User: How can a nanobody grip a surface that mixes aromatic and aliphatic side chains, which favor burial, with acidic ones that need water or a polar partner? The target is a thioredoxin family protein from Fusobacterium.

Target: MRGLEEIYLKGFGYDKYLGIASQDELEKLEELYKNIVISDEFVNKIKTINKKVSVLISVETWCPFARVFLTTLRKVNEINHIFDLSLITYGRGVSELAGYVKINEDDFVVPTAVFLDNNFSKLRVFNGFPEKYHKEDTLDTIDATRNYLKGKSVNDILEDILKIF

Starting nanobody: QVQLVESGGGLVQPGGSLRLSCAASGRIARIFSRLIMAWFRQAPGQGLEAVATISTDGSSTYYADSVKGRFTISRDNSKNTLYLQMNSLRAEDTAVYYCAARREDHKLFHYWGQGTLVTVSS

Co-folded model of the target and the binder:
């Protein structure tokens, strides 16, 4: 039995998982959905992808970063259904996933997503937010955070995760 | 599991004072001394605004112009707690106040509390 495949198969689908979200969280998700705009460049790229990737995501709807990530994936799949999603809690992410992505349990965050090929081999890990933000190199961290939480940084997310194609 | 929890919000008259606390628990408490901490706020119908930030050891602070001289951010790493002392409160300070944190080597404030409401009204 493959470890990542077993974790993936025991996760929940998108709709079932969002069944536990509060009304406030659902409203925040729909506001993001309305506000997020994928650039024409990425819309065109997404339309040309002709394969599916399995995505195992440790995620919580109370986390604003998780809401941005989930909404981005929803919008991608509406353009072209390329991502098959399996969602697990933060707790399962720490206990079951942290080792496979080589993240210390104390540093494990949501969302953490593992992109898997047809053999359930790891293609890419999305660790909380795009890799470009994993470096402190600017005095504008406040503005970057604010823009990210408004959904204005969606193309940075796409630039990161679409590298698998 | 929410691991940053704000408290101390409430109703206060203009010119009054409040002290907010943000207690870290769980895994965030174990890394608290490695986190740059901040207070953000969001007024009804408004966007998210940064209020103040504080370095990991408390030696460096930043304040939004709208609160300079009235608000003081502080931290106690032995108690894994962040504070905001708010003096000379005004109606425009009415907002939900959020505790947030980031690692020094990360660009984004990733860790968030659920917020505490402050209402400044006669």
């Amino acid at each position: 039995m493959r470890g990542l495949e077993e974790i993936y198969l025991k996760g929940f689908g998108y709709d079932k998982y969002l069944g536990i979200a509060s009304q406030d969280e659902l409203e925040k998700l729909e506001e993001l959905y309305k506000n997020i705009v994928i650039s024409d460049e990425f819309v065109n790229k997404i339309k040309t992808i002709n394969k599916k990737v399995s995505v195992l995501i440790s995620v919580e709807t109370w986390c604003p970063f998780a809401r941005v990530f989930l909404t981005t994936l929803r919008k991608v799949n509406e353009i072209n259904h390329i991502f098959d999603l399996s969602l697990i809690t933060y707790g399962r992410g720490v206990s079951e996933l942290a080792g496979y992505v080589k993240i210390n349990e104390d540093d494990f965050v949501v969302p953490t997503a593992v992109f898997l090929d047809n053999n359930f081999s790891k293609l890419r890990v999305f660790n909380g937010f795009p890799e470009k933000y994993h470096k402190e190199d600017t005095l504008d961290t406040i503005d970057a955070t604010r823009n990210y939480l408004k959904g204005k940084s969606v193309n940075d997310i796409l630039e990161d995760i679409l590298k698998i194609f | 599991q929410v691991q940053l929890v704000e408290s101390g919000g409430g109703l206060v008259q203009p010119g009054g004072s409040l002290r907010l606390s943000c207690a870290a628990s769980g895994r965030i408490a174990r890394i608290f001394s490695r986190l740059i901490m901040a207070w953000f706020r969001q007024a009804p119908g408004q966007g998210l605004e940064a209020v103040a930030t504080i370095s990991t050891d408390g030696s460096s602070t930043y304040y939004a112009d709208s609160v300079k001289g009235r608000f003081t951010i502080s931290r106690d790493n032995s108690k894994n707690t962040l504070y905001l002392q708010m003096n000379s409160l005004r109606a425009e300070d009415t907002a939900v106040y959020y505790c947030a944190a980031r690692r020094e080597d990360h660009k984004l404030f990733h860790y968030w509390g659920q917020g505490t409401l402050v209402t400044v009204s006669s």

Model: It has to match both shape and polarity. The structures here are modeled, so every effect on binding is a prediction, not a measurement. Initially, CDR3 lies across the target's nonpolar patch, CDR1 arginines meet its acidic residues, and the framework rests against a helix. Numbering runs sequentially along each chain, not by an antibody scheme. Each candidate is built on and compared with the baseline, the best design so far.

User: What does D105N+F109D+Y111W do?

Model: Predicted affinity falls sharply. In the baseline, these CDR3 residues bond to the backbone of target Lys135 and Glu136 and lean on Thr145 and Val109. The candidate has no reliable pose. Putting a charge where a phenyl ring packs may be costly, but no replacement is isolated.

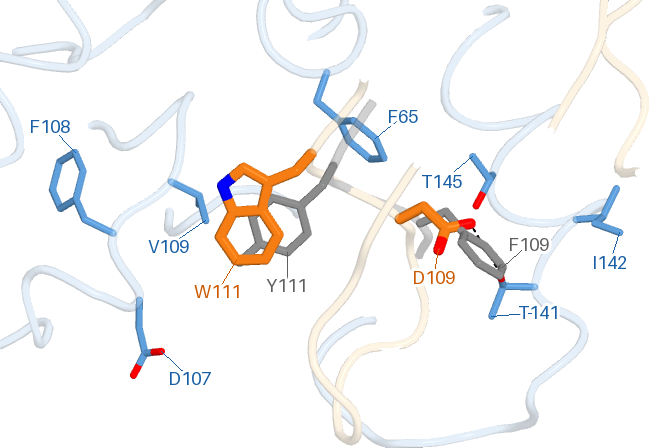
F109D and Y111W are shown near target Val109 and Thr145, with old side chains gray, new ones orange and target residues blue. Dashes in these pictures mark polar contacts in a single prediction; the text follows the consensus of the predictions, so the two can differ.

User: And I36V+S60N+H106Q?

Model: It ranks lower. Binder positions 36 and 60, in CDR1 and CDR2, make no lasting contact either way. In CDR3, His106 touches target Phe129 and His134, whereas glutamine keeps only Phe129, so losing the ring is a plausible cause.

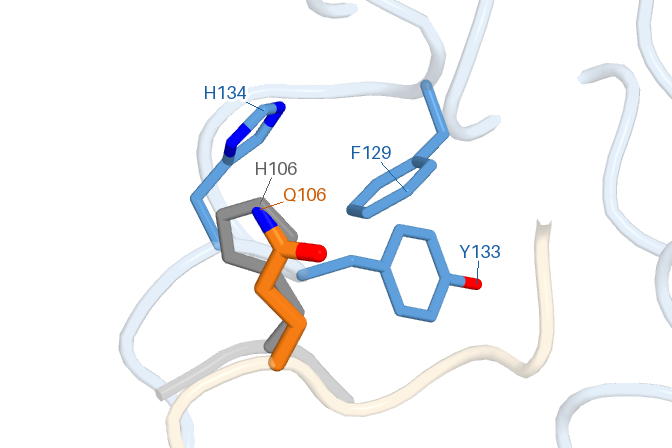
H106Q appears beside target Phe129, Tyr133 and His134.

User: How does D105W+L108F fare?

Model: Computed binding goes down steeply. CDR3's Leu108 normally nestles among target Phe65, Phe129, Tyr133, Ala144 and Tyr148. Phenylalanine may crowd that pocket, or tryptophan may disturb the backbone bonds at binder position 105; the candidate's placement is too uncertain to say.

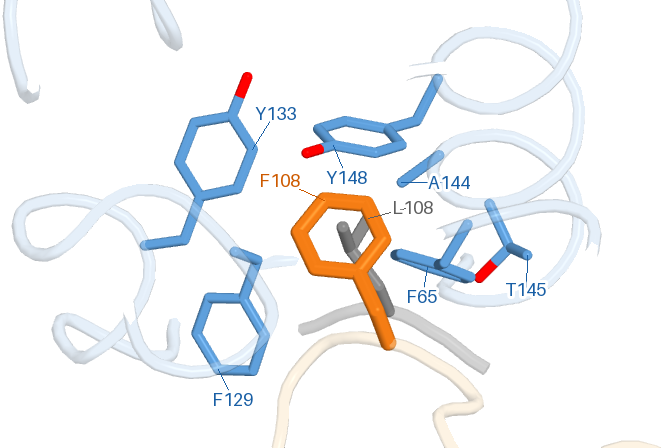
L108F is drawn among target Phe65, Phe129, Tyr133 and Tyr148.

User: What about R30H+R34T+R102I?

Model: Predicted affinity falls. CDR1's Arg30 and Arg34 form salt bridges with target Asp106 and Asp107, and both vanish, while CDR3's Ile102 still meets target Thr141. Contacts also shift elsewhere, but the lost charge pairing is a likely contributor.

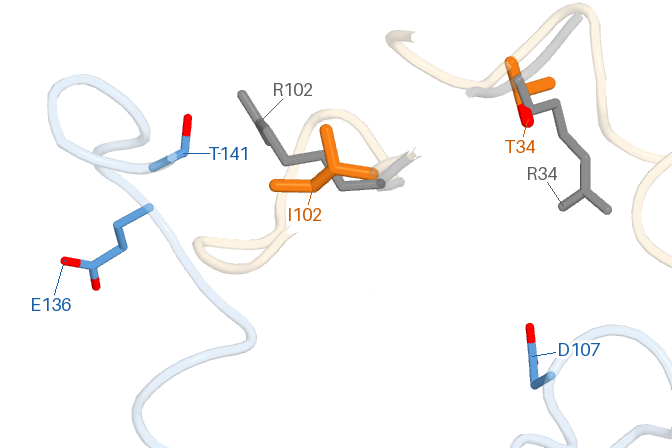
R102I and R34T are shown with target Asp107, Glu136 and Thr141.

User: What happens with E104I+H110Q?

Model: The candidate ranks lower. Binder position 104 only grazes the target with either residue. CDR3's His110 sits against target Phe65, Val109, Gly128 and Phe129 and hydrogen-bonds to the Val110 backbone. Glutamine loses that bond and Phe65, suggesting a poorer fit than the ring.

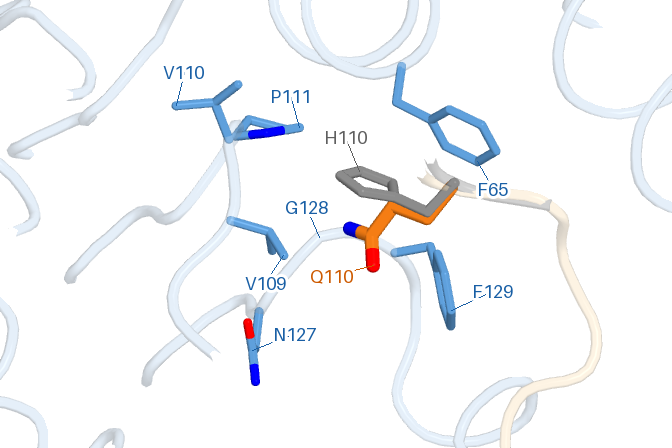
H110Q appears with target Phe65, Val109, Val110 and Phe129.

User: And I31L+H110L?

Model: Computed binding goes down. Binder Leu110 preserves histidine's packing partners, but its side chain cannot bond to target Val110. CDR1's position 31 stays marginal, so the missing bond or leucine's branched shape may be responsible.

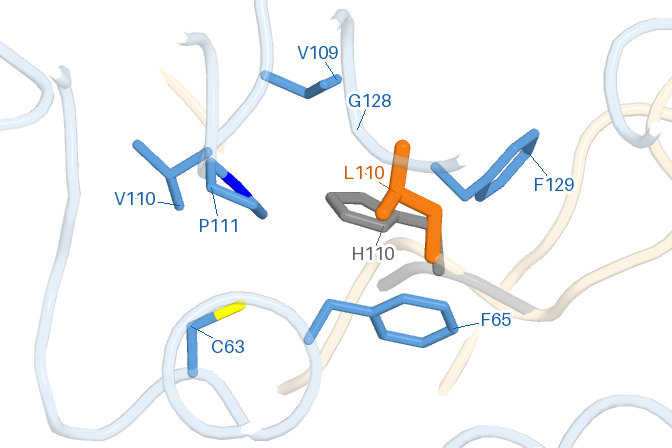
H110L is drawn beside target Phe65, Val109, Val110 and Phe129.

User: What does L108S do alone?

Model: Predicted affinity falls a long way, and no dependable pose remains. Serine is small and polar, so it probably leaves the target's aromatic pocket underfilled and gives up leucine's hydrophobic burial.

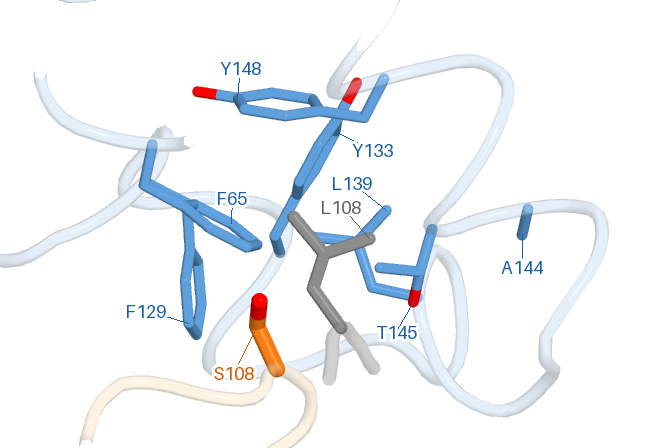
L108S is shown among target Phe65, Phe129, Tyr133 and Tyr148.

User: And L108W?

Model: This ranks far lower too, without a trustworthy pose. Tryptophan is hydrophobic but much bulkier than leucine, which suggests that the pocket selects for size and shape as well.

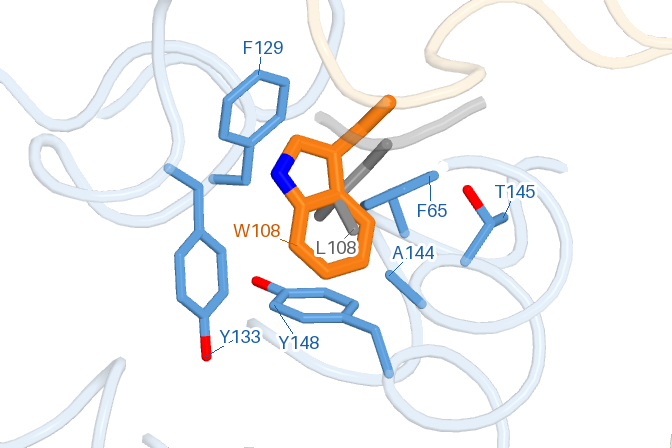
L108W appears among target Phe65, Phe129, Ala144 and Tyr148.

User: How about I31F+L108F?

Model: Computed binding goes down sharply, and the new contacts cannot be assigned. Binder Ile31 is peripheral, and both candidates containing L108F fare badly. That points toward the pocket replacement, though neither isolates it.

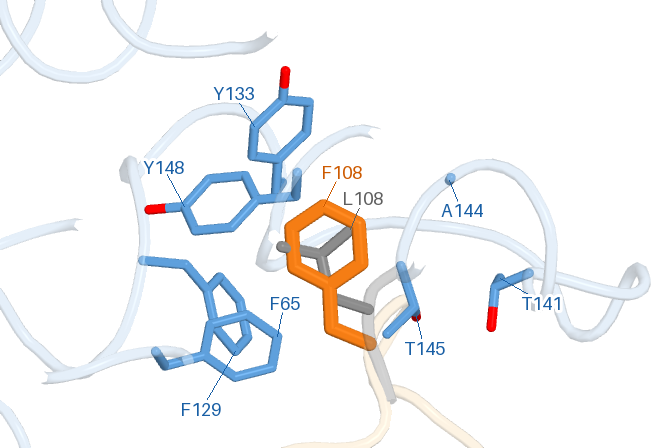
L108F is shown with target Phe65, Tyr133, Thr141 and Tyr148.

User: What comes of R102H?

Model: Predicted affinity rises, and this becomes the baseline. Histidine touches target Thr141 just as arginine does, but its CDR3 neighbors adjust. Binder Leu108 adds target Thr145, and binder Phe109 adds Thr141. Binder Lys107 now leans on target Glu136, giving up Ala144 and its Asp137 salt bridge, and a backbone bond to Glu136 also goes. The shorter residue may let the loop settle against the helix.

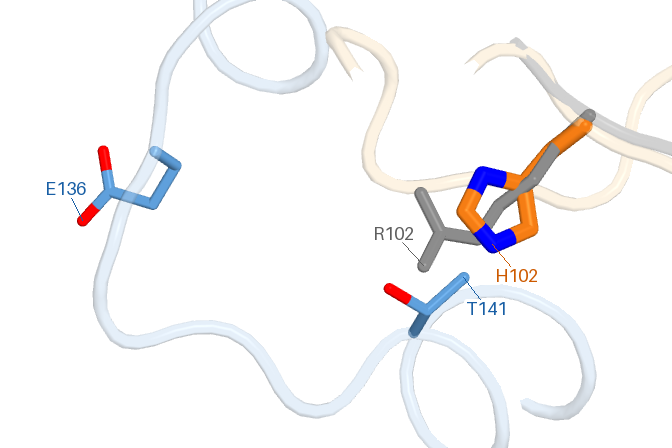
R102H is drawn near target Glu136 and Thr141.

User: What about L108Q+H110I?

Model: It ranks far lower, with no credible placement. Glutamine would bring a polar amide into leucine's nonpolar pocket, and isoleucine cannot reproduce histidine's bond to target Val110. Either could contribute.

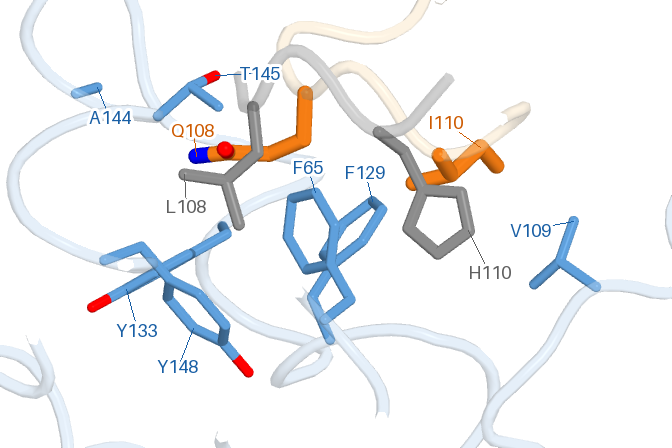
L108Q and H110I appear with target Phe65, Val109, Phe129 and Tyr148.

User: And R27K+K107S?

Model: Computed binding goes up, so both join the baseline. In CDR3, Ser107 gives up lysine's packing but keeps the backbone pairing with target Tyr133 and adds a hydrogen bond to that backbone. In CDR1, Lys27 loses target Val94, Glu105 and the Asp106 salt bridge, while still touching Asp106 and bonding to the Phe108 backbone. A short hydroxyl plausibly suits the close approach to Tyr133, but the credit cannot be divided.

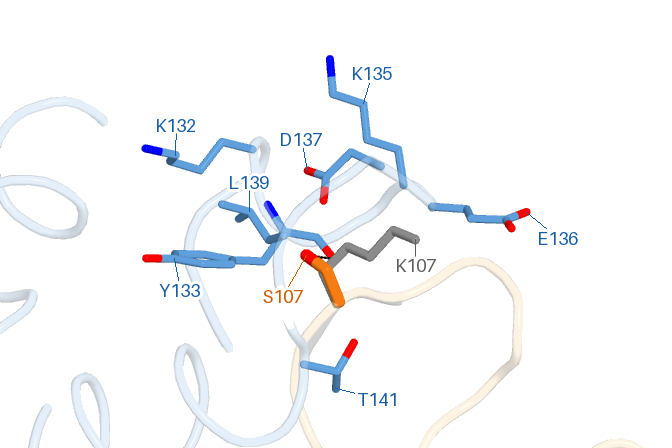
K107S is shown beside target Tyr133, Glu136 and Asp137.

User: What does I28S do?

Model: Predicted affinity is essentially unchanged, and the baseline keeps isoleucine. Neither side chain at this CDR1 position engages the target steadily.

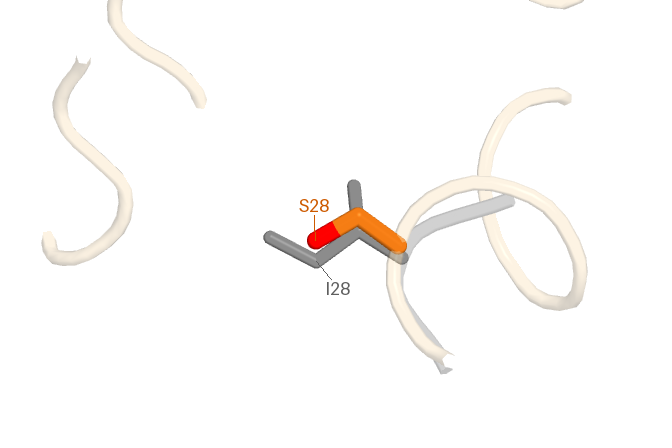
I28S is shown with no target residue near enough to draw.

User: How does K27R+I28S+A29L compare?

Model: It ranks higher and becomes the baseline. Restored Arg27 lies against target Tyr90 and Val94 and forms a salt bridge with Glu105. Binder Ser28 now hydrogen-bonds to target Asp106 and the Glu105 backbone, while Leu29 makes no stable contact. The binder's Gln1 also gains target Tyr90, Val109 and Val110. Since I28S alone is neutral, serine's bonds seem to depend on its neighbors repositioning the loop.

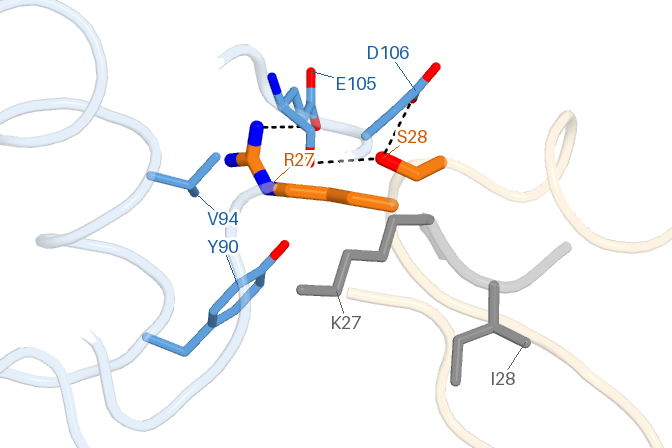
K27R and I28S appear near target Tyr90, Val94, Glu105 and Asp106, with the old binder overlaid on the new pose.

User: What about H110F?

Model: Computed binding holds about level, so histidine stays. Phenylalanine loses the bond to target Val110 but keeps Phe65, Val109 and Phe129 and adds Gly128. Some CDR1 bonds also rearrange. A flat ring may be what matters here, with packing offsetting the hydrogen bond.

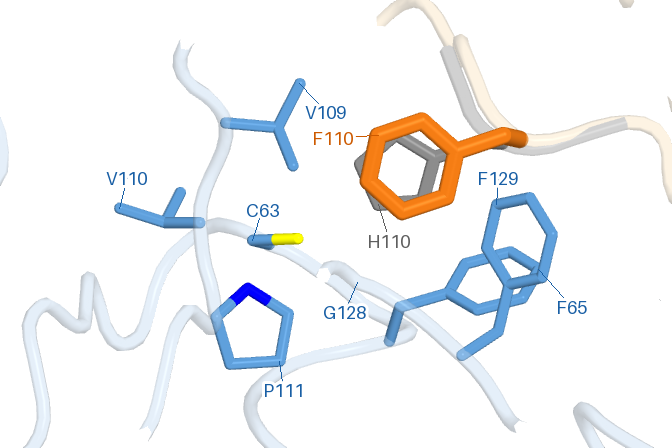
H110F is drawn with target Phe65, Val109, Gly128 and Phe129.

User: And R30Y+R103Y?

Model: Predicted affinity falls. CDR1's Arg30 and CDR3's Arg103 pair with target Asp106 and Asp107, which the tyrosines merely brush. Binder Ser28 loses its hydrogen bonds too. Neutral rings appear to be poor substitutes for positive charge at this acidic patch.

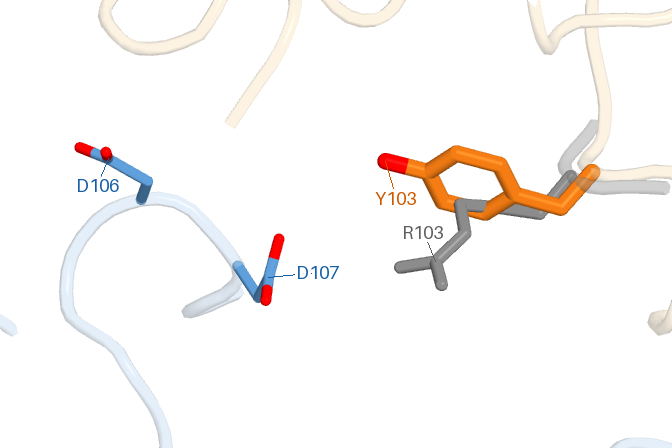
R103Y is shown near target Asp106 and Asp107.

User: What happens with S28T+H110Q?

Model: The candidate ranks far lower. Binder Thr28 loses serine's hold on target Glu105 and Asp106, and binder Gln110 retains only target Phe129. The binder's Gln1 also sheds its hydrogen bonds, although Arg27 gains a salt bridge to target Asp106. Loosening CDR1 and CDR3 together may explain the large drop.

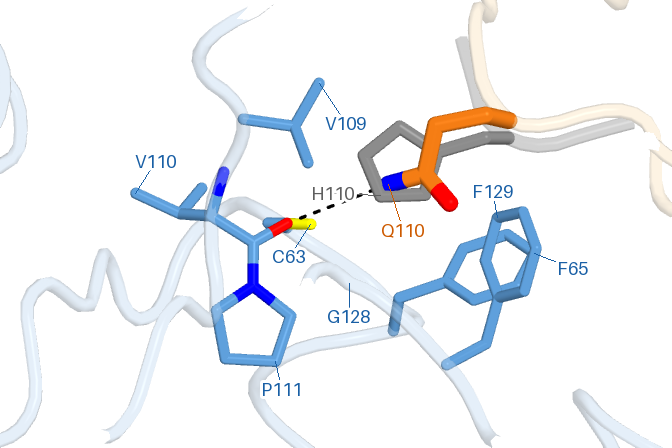
H110Q appears beside target Phe65, Val109, Val110 and Phe129.

User: Which design is best overall?

Model: The one carrying I28S+A29L+R102H+K107S, with position 27 back at arginine. Its predicted affinity is far above the start's, and its interface is modeled with confidence.

Final nanobody: QVQLVESGGGLVQPGGSLRLSCAASGRSLRIFSRLIMAWFRQAPGQGLEAVATISTDGSSTYYADSVKGRFTISRDNSKNTLYLQMNSLRAEDTAVYYCAAHREDHSLFHYWGQGTLVTVSS

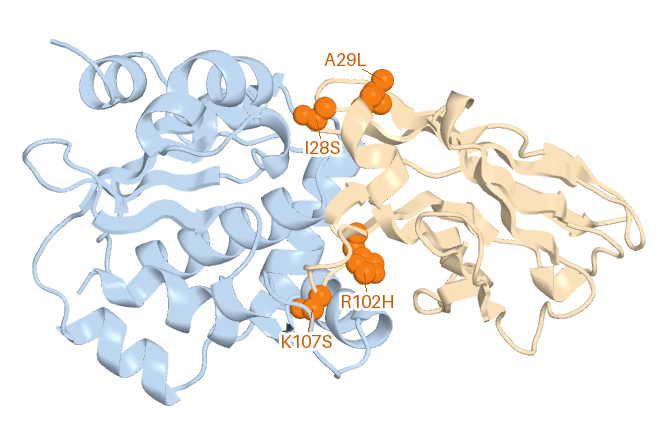
The whole complex shows the target in pale blue and the binder in pale orange, with side chains that differ from the start as orange spheres.

User: So what does this target want from a binder?

Model: The predictions favor a closely fitted CDR3, with Leu108 in the pocket lined by target Phe65, Phe129, Tyr133 and Tyr148, and a flat ring, histidine or phenylalanine, at binder position 110. They prefer histidine to arginine at 102. On evidence from combined replacements, they also favor the binder's His106, Ser107 bonding to the target backbone, and Phe109 against the helix.

At target Glu105, Asp106 and Asp107, they favor binder arginines at 27, 30 and 103, supported by Ser28 when the loop brings it within reach. Avoid polar or bulky aromatic residues at binder position 108, be wary of glutamine or branched side chains at 110, and do not strip the positive charges facing the acidic patch.